Reading an Antibody Interface: Edits Against a DUF3795 Domain

The target is a DUF3795 domain-containing protein, a member of a family whose name marks it as a domain of unknown function. The binder is an antibody Fv, a VH paired with a VL. Residues are numbered sequentially along each chain, not by an antibody scheme.

Target: MKQLIACCGLDCESCDARIATVNNDNQLREETARKWSVLNNAPITSEMINCLGCRTEGVKTVYCSNMCEIRKCVLEKRFNTCGDCKELDNCQIVAPIFQHAPNAKENLRSLKTT

Starting design: VH: QVQLQQSGGGLVQPGGSMKIFCAASGFTLSDYFMDWVRQSPEKGLEWVAEILPKSFSYETYYAESVKGRFTITRDDSKSRMSLQMNSLRAEDTGIYYCSGSKGYRDYWGQGTTVTVSS VL: DIQLTQTPLSLPVSLGDQASISCRSSQSLVRKNDPSSLHWYLQKPGQSPKLLIYKTSDRASGVPDRFSGSGSGTDFTLKISSVEAEDLGVYFCSQNRGPPTFGGGTKLEIK

The two are predicted to dock like this:
């Protein structure tokens, strides 16, 4: 679903934080918080696992709304996603996302071609 | 040949209401960030409101000076954006420009004069 | 809100002169790994504003190379290397690091 592709190309439809929020699934919130705390080496709590999607109306994690440099860049440049940027293939800001989630770049390309 | 054509405006008494319009041709409005910017001799250029494209769920933002009184809306199927202005004050007097942007490519309407006076 | 202060308010010139307009921001406009979000507009008499320079130094489409922008952080400059008649009007700086704001304008006019 195109609306659930994030600014960086991550798939919010399959994101545990979004799934937990949509379903009000506190067990999944706790599980996600534990996983993300390890991955990010930070104390992430289940109360922080609230997100309806990067580009959708509604709640987003504090990081996504206030601290995500990718989302800030997209909004400031008045793009819809990083897929609209001429520097996509050379961008140091978004490159870590593509290394972590290889499908992210393809998701961005699919938005442009349809 | 992209154009933004504005309509509406005119004279209104303090406390009154008015709606102004911006119609787009030559491009797909749904991908564009749409803004209202007003201009007066006292304050110069002043951003008023923004409505984000469909891809950001049409989220809206307002300058503090108009929040609660103004409502920005868009209808992409009709290539139109509008600004509903309620509880108008003398300081809302000015030339209102609509603008549409995608990246650093922007288009501006011709401006619509709104005069709030007794 | 981020306030932008332009100087001078009026800049009388002869055609062919170099012109320089200053914009100072109340807060730094630096963003990590990205140019400052400071832009320049020209409003010719009776017209709406038009984007001239974006991201401090990038020229908008169709803008001649006699226009150049520079600066970082809080201090920014627009230069016109050789003023032509079509350059006359009011110049505004603008930022969108936070809620958008504009400078007070600088009127470029014939001396």

In the starting pose, VH does most of the work. Phe33 and Asp35 (CDR-H1), Glu50 and the 55–59 stretch (CDR-H2), and Ser101 to Tyr104 (CDR-H3) meet target residues around Gln3, Arg55 and the run from Leu75 to Asn80. VL sits over the neighboring helix, where Arg31 pairs with target Glu69 and Glu76. The site mixes greasy patches with many charges. All poses and binding effects here are computed by a model judging the interface in silico; none is measured. Each variant is compared with the incumbent, the best design so far, and replaces it only if the calculation favors it.

1. Problem: What happens when VH takes Glu50→Tyr, Phe56→Leu and Ser101→Gly together? Glu50 forms a salt bridge with target Arg78, and Ser101 hydrogen-bonds to the same arginine. Phe56, in CDR-H2, packs against Cys7, Arg55, Val74, Leu75 and Asn80. Solution: The variant is strongly disfavored by the calculation, and the incumbent stays. The model finds no dependable pose, so there are no new contacts to read. Leucine is smaller than phenylalanine and has no ring, which may weaken the packing at 56, but the three edits cannot be separated.

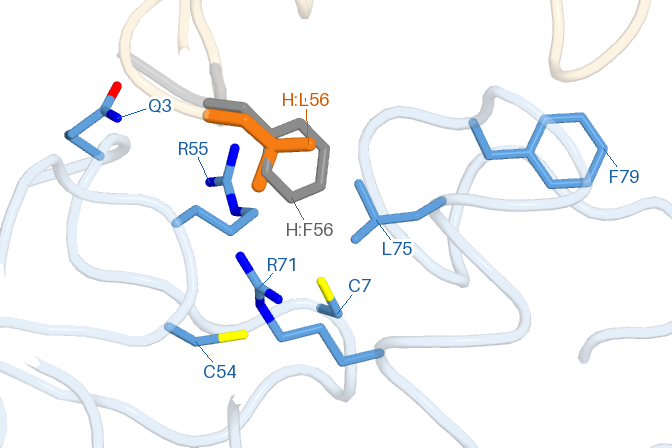
VH Phe56→Leu modelled onto the earlier design's pose, with the old side chain gray, the new one orange and target residues including Arg55, Leu75 and Phe79 blue. Only one of the repeated predictions is pictured each time, with dashes for its possible hydrogen bonds; some don't hold up in repeat predictions, and the text doesn't count them.

2. Problem: Can larger rings serve at two VH positions, through Phe33→Trp and Phe56→Trp? Phe33 packs on target Leu75, Arg78 and Phe79; Phe56 still covers the patch described above. Solution: The calculation favors this variant, which becomes the incumbent. Trp33 now packs on Arg78 alone. Trp56 keeps Cys7, Arg55 and Leu75, adds Arg71, and its side chain hydrogen-bonds to the backbone of Phe79. The likely reason is that tryptophan offers both a broad ring and a polar N–H at 56, though the two edits arrive together.

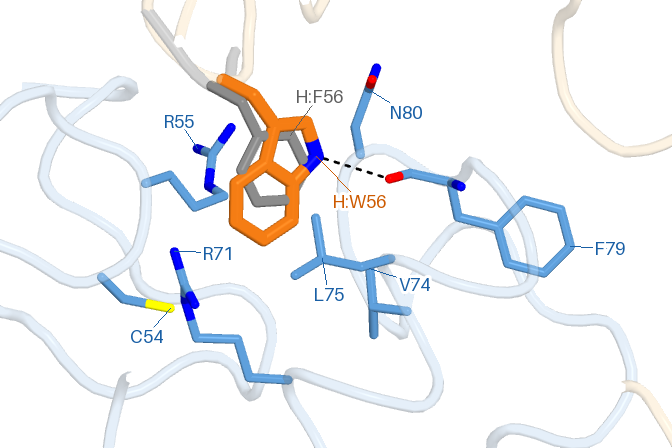
VH Phe56→Trp beside target Arg55, Arg71, Leu75 and Phe79.

3. Problem: Do tyrosines fit at VH Ser57 and VL Asn33, as Ser57→Tyr and Asn33→Tyr? Ser57, in CDR-H2, hydrogen-bonds to target Gln3 and to the backbone of Arg55, and packs on Thr56 and Glu57. Asn33, in CDR-L1, hydrogen-bonds to Gln92. Solution: This pair is disfavored, and the incumbent stays. Tyr57 keeps its bond to the Arg55 backbone and gains packing on Arg55, but loses Gln3. Tyr33 packs on Gln92 without the hydrogen bond. Nearby, VH Glu59 loses its salt bridge with target Lys60. Perhaps the added bulk costs more polar contact than it repays.

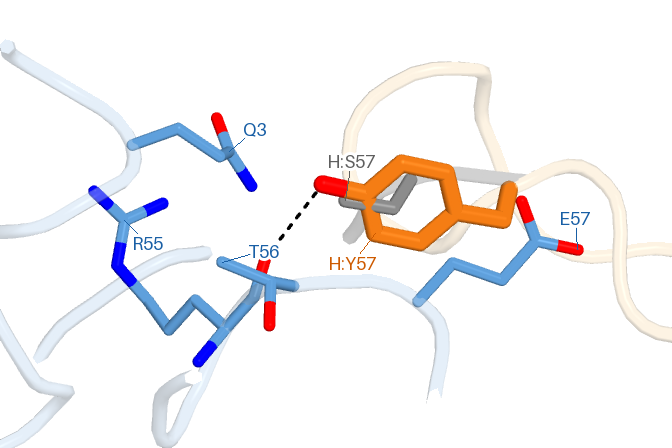
VH Ser57→Tyr beside target Gln3, Arg55, Thr56 and Glu57.

4. Problem: How does the interface respond to VH Tyr104→Phe with VL Arg31→Tyr and Arg97→Ile? Tyr104, in CDR-H3, packs on target Lys77. Arg31, in CDR-L1, has salt bridges with Glu69 and Glu76 and packs on Lys72. Arg97, in CDR-L3, makes only slight contact with Glu76. Solution: The calculation strongly disfavors the variant, so the incumbent stands. No reliable pose emerges, and the contacts cannot say which edit matters most. One plausible factor is Arg97→Ile, which removes a positive charge near an acidic target residue.

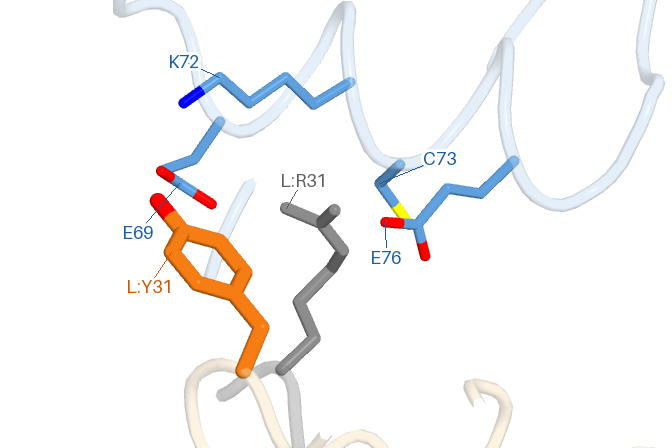
VL Arg31→Tyr modelled onto the earlier design's pose, beside target Glu69, Lys72, Cys73 and Glu76.

5. Problem: What follows from VH Leu52→Asp and Trp56→Tyr, both in CDR-H2? Leu52 lightly grazes target Leu75. Trp56 packs on Cys7, Arg55, Arg71 and Leu75, and reaches the backbone of Phe79. Solution: Strongly disfavored; the incumbent is unchanged. The model cannot settle on a pose for either new side chain. Aspartate probably suits position 52 poorly, since it sets a charge next to a greasy leucine, but the smaller ring at 56 may contribute too.

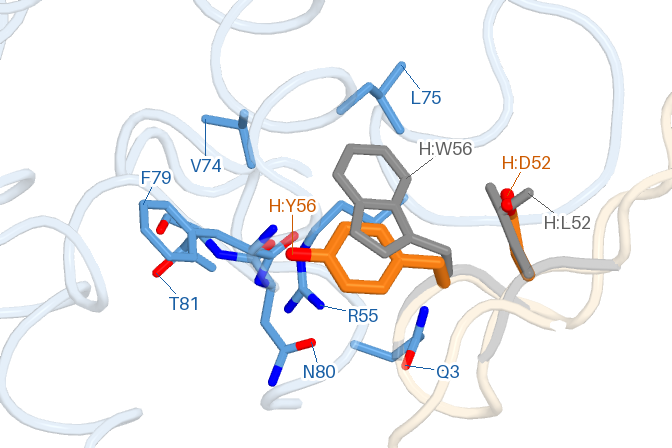
VH Trp56→Tyr and Leu52→Asp modelled onto the earlier design's pose, near target Arg55, Leu75, Phe79 and Asn80.

6. Problem: Can VH accept Trp33→Pro, Ser55→Thr and Gly103→Asp at once? Trp33 packs on target Arg78. Ser55 uses its backbone to bond with Gln3 and Arg55, and its side chain to bond with Asn80. Gly103, in CDR-H3, shares a backbone-to-backbone hydrogen bond with Arg78. Solution: By the calculation this variant is strongly disfavored, and the incumbent remains. Its pose is too uncertain to interpret. Proline is rigid and has no aromatic face, so it is a reasonable suspect, although nothing isolates it from the other two edits.

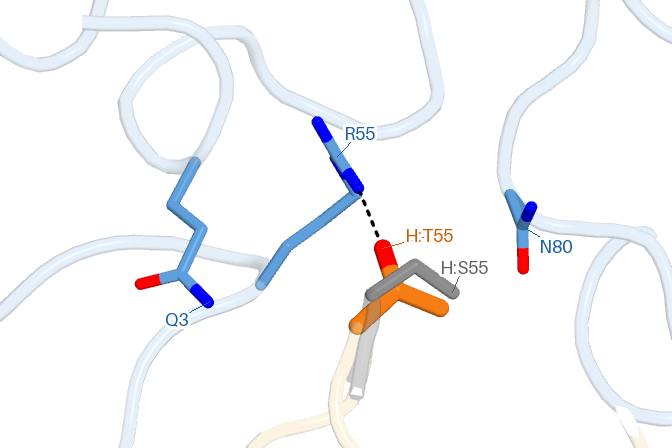
VH Ser55→Thr beside target Gln3, Arg55 and Asn80.

7. Problem: What do VH Glu50→Thr and Gly103→His do alongside VL Asn96→Arg? Glu50 has its salt bridge with target Arg78, Gly103 its backbone bond to the same residue, and Asn96, in CDR-L3, hydrogen-bonds to the backbone of Glu76. Solution: The trio is favored and becomes the incumbent. Thr50 merely brushes Arg78. His103 keeps the backbone bond, adds a side-chain bond to the backbone of Lys77, and packs on Phe79. Arg96 retains its Glu76 bond and packs on Arg78, despite the like charges. The contacts gained by His103 and Arg96 plausibly outweigh the lost salt bridge.

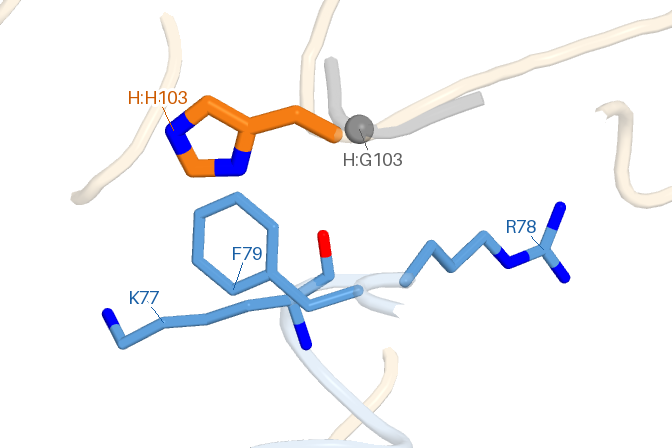
VH Gly103→His beside target Lys77, Arg78 and Phe79.

8. Problem: How much can VH give up through Asp35→Ser, Ser55→Ala and Trp56→Phe? Asp35, in CDR-H1, has a salt bridge with target Arg78. Ser55 holds Gln3, Arg55 and Asn80 as before. Trp56 now also touches Cys54, and its side chain bonds to the backbones of Phe79 and Asn80. Solution: The answer is strongly disfavored, and the incumbent holds. No trustworthy pose is available. With Glu50 already gone, Asp35→Ser removes a remaining negative partner for Arg78, which may explain part of the loss.

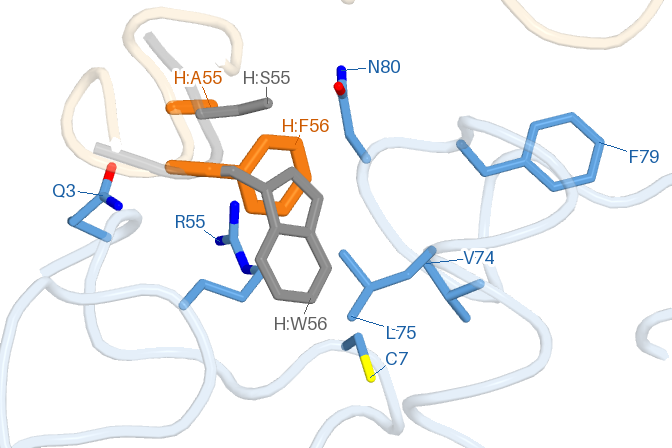
VH Trp56→Phe and Ser55→Ala modelled onto the earlier design's pose, near target Gln3, Arg55, Leu75 and Asn80.

9. Problem: Are the VL arginines replaceable by Arg31→Ser and Arg97→Phe? Arg31 pairs with target Glu69 and Glu76 and packs on Lys72; Arg97 now has a salt bridge with Glu76 and packs on it. Solution: The calculation strongly disfavors the exchange, leaving the incumbent in place. Ser31 only skims Glu69, and Phe97 finds no lasting contact. VH Tyr104 gains a hydrogen bond to Glu76, while His103 loses its bond to the Lys77 backbone. The likely reason is that two positive charges facing acidic residues vanish together.

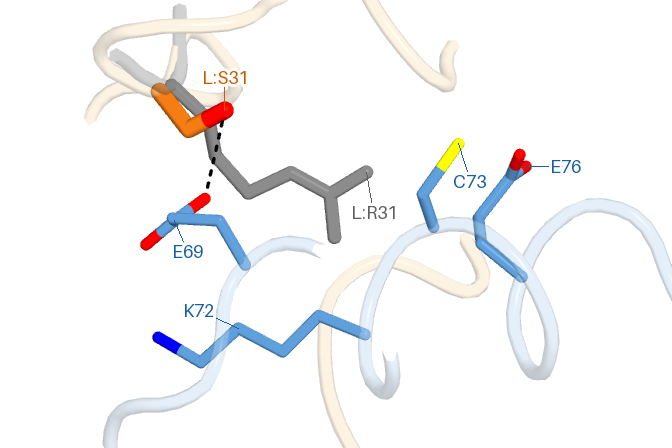
VL Arg31→Ser beside target Glu69, Lys72, Cys73 and Glu76.

10. Problem: Do glutamates work in VH as Asp35→Glu and His103→Glu? Asp35 has its salt bridge with target Arg78. His103 bonds to the backbones of Lys77 and Arg78 and packs on Phe79. Solution: This variant is disfavored, though less severely than the last, and the incumbent stays. Glu35 preserves the salt bridge. Glu103 keeps the Arg78 backbone bond and the Phe79 packing, but loses the side-chain bond to the Lys77 backbone. That missing bond may account for some of the drop.

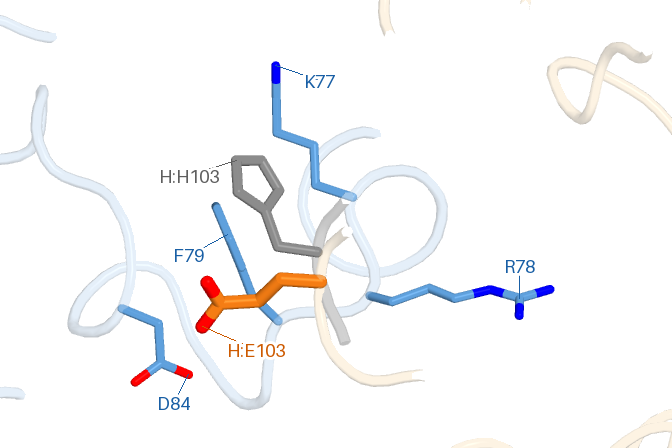
VH His103→Glu beside target Lys77, Arg78, Phe79 and Asp84.

11. Problem: What if VH Trp56→Phe and His103→Gln join VL Arg97→Lys? Trp56 and His103 have the contacts already described, and Arg97 pairs with target Glu76. Solution: Strongly disfavored again, with no change of incumbent. Phe56 packs on Cys7, Arg55, Val74, Leu75 and Asn80, but lacks the bonds to the Phe79 and Asn80 backbones. Gln103 loses its link to the Lys77 backbone, and Lys97 barely reaches Glu76. All three edits give up a polar or charged contact, so the penalty is probably shared.

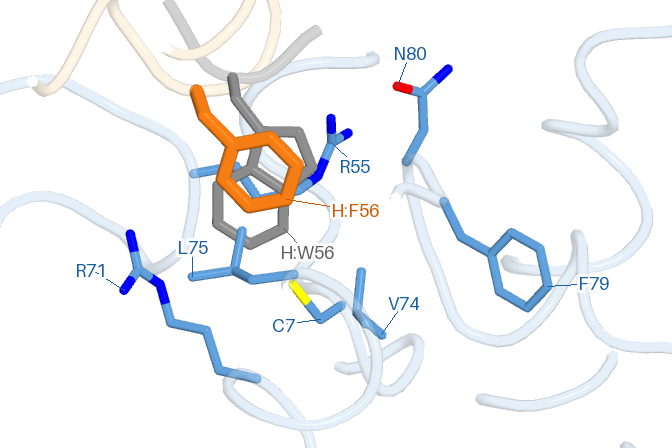
VH Trp56→Phe beside target Arg55, Arg71, Leu75 and Phe79.

12. Problem: Can charge be rearranged within CDR-L1 by VL Arg31→Lys and Asp34→Arg? Arg31 still pairs with target Glu69 and Glu76, while Asp34 sits uncomfortably near the like-charged Glu76. Solution: The calculation strongly disfavors the swap, and the incumbent stays. Arg34 does form salt bridges with Glu69 and Glu76 and packs on Cys73 and Ile93, yet Lys31 loses steady contact. Across the interface, VH His103 loses its bonds to Lys77 and Arg78. The new charge pairs apparently do not make up for that disruption.

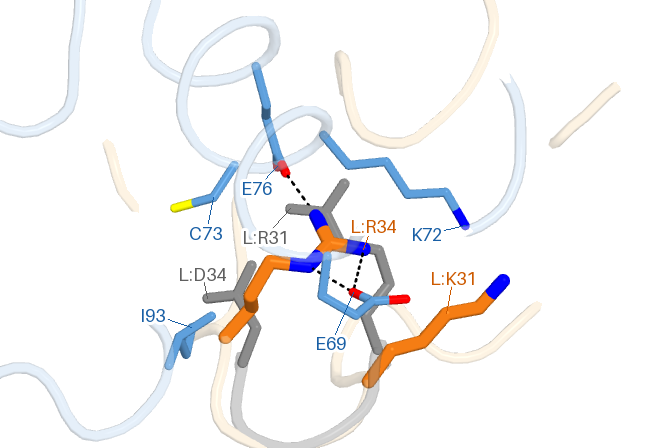
VL Asp34→Arg and Arg31→Lys beside target Glu69, Cys73, Glu76 and Ile93.

13. Problem: What does VH Trp33→Phe bring with VL Arg31→Phe and Lys32→Gly? Trp33 packs on target Leu75 and Arg78, Arg31 has its two salt bridges, and Lys32 only grazes Glu69. Solution: Favored, and the new incumbent. Phe33 packs on Leu75, Arg78 and Phe79. Phe31 exchanges the salt bridges for packing on Lys72, Cys73 and Glu76, while Gly32 has little contact. Trp56 also gains packing on Val74 and Asn80. Better aromatic packing is the likely reason, although the edits are not tested separately.

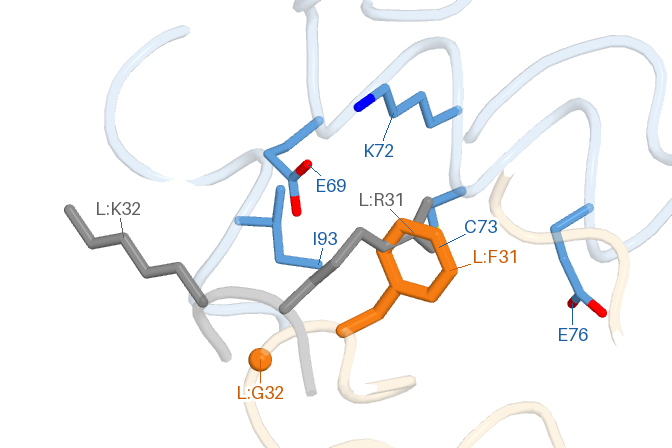
VL Arg31→Phe and Lys32→Gly, with the old binder laid onto the new pose, beside target Lys72, Cys73, Glu76 and Ile93.

14. Problem: Can leucine stand in for both phenylalanines, as VH Phe33→Leu and VL Phe31→Leu, with VH Leu52→Glu added? Phe33 and Phe31 have the packing just described, and Leu52 lightly touches target Leu75. Solution: The variant is strongly disfavored, and the incumbent remains. The model offers no pose firm enough to read. Two aromatic rings disappear while a charge arrives beside a greasy residue; either change could hurt, and the contacts do not choose between them.

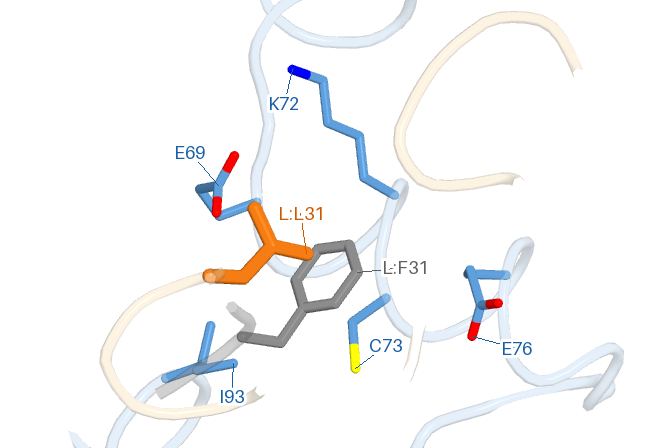
VL Phe31→Leu modelled onto the earlier design's pose, beside target Lys72, Cys73 and Glu76.

15. Problem: Are the CDR-H2 serines needed, or will VH Ser55→Gly and Ser57→Val do? Ser55 bonds to target Arg55 through its backbone and to Asn80 through its side chain. Ser57 bonds to Gln3 and to the backbone of Arg55, and packs on Thr56. Solution: The pair is disfavored, so the incumbent is kept. Gly55 retains backbone bonds, to Gln3 and Arg55, but loses Asn80. Val57 packs on Gln3, Thr56 and Glu57 without hydrogen bonds. The likely cost is the loss of two side-chain hydroxyls in a polar corner.

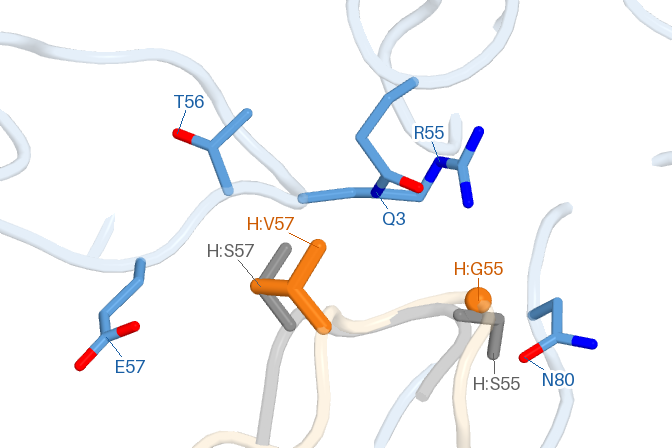
VH Ser57→Val and Ser55→Gly beside target Gln3, Arg55, Glu57 and Asn80.

The overall best is the variant from paragraph 13, strongly favored over the starting design. It differs by VH Glu50→Thr, Phe56→Trp and Gly103→His, and by VL Arg31→Phe, Lys32→Gly and Asn96→Arg; VH Phe33 is back to its original identity.

Final design: VH: QVQLQQSGGGLVQPGGSMKIFCAASGFTLSDYFMDWVRQSPEKGLEWVATILPKSWSYETYYAESVKGRFTITRDDSKSRMSLQMNSLRAEDTGIYYCSGSKHYRDYWGQGTTVTVSS VL: DIQLTQTPLSLPVSLGDQASISCRSSQSLVFGNDPSSLHWYLQKPGQSPKLLIYKTSDRASGVPDRFSGSGSGTDFTLKISSVEAEDLGVYFCSQRRGPPTFGGGTKLEIK

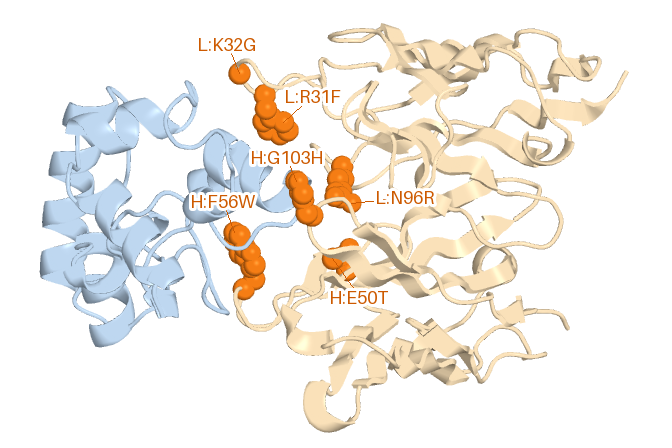
The whole final complex, with the target pale blue, the binder pale orange and the side chains that differ from the start shown as orange spheres.

What does this target want from a binder? Every variant combines edits, so these lessons describe what the predictions favor, not proven single effects. At VH 56, they favor a large aromatic that can also hydrogen-bond: tryptophan stays, while leucine, tyrosine and a return to phenylalanine appear only in disfavored company. VH 33 wants an aromatic ring, with phenylalanine and tryptophan both serving; proline and leucine fare poorly in their combinations. Asp35 supplies the negative charge for target Arg78, whereas the acid at VH 50 proves dispensable alongside other edits. VH 55 and 57 suit small, hydroxyl-bearing serines near Gln3, Arg55 and Asn80. Histidine at VH 103 links to the Lys77 backbone and packs on Phe79. On VL, position 31 works as arginine or phenylalanine, but not in the serine, lysine, tyrosine or leucine combinations tried. Arginines at 96 and 97 suit the acidic Glu69 and Glu76. Best avoided are acids at VH 52 beside Leu75, and edits that trade away several polar contacts at once.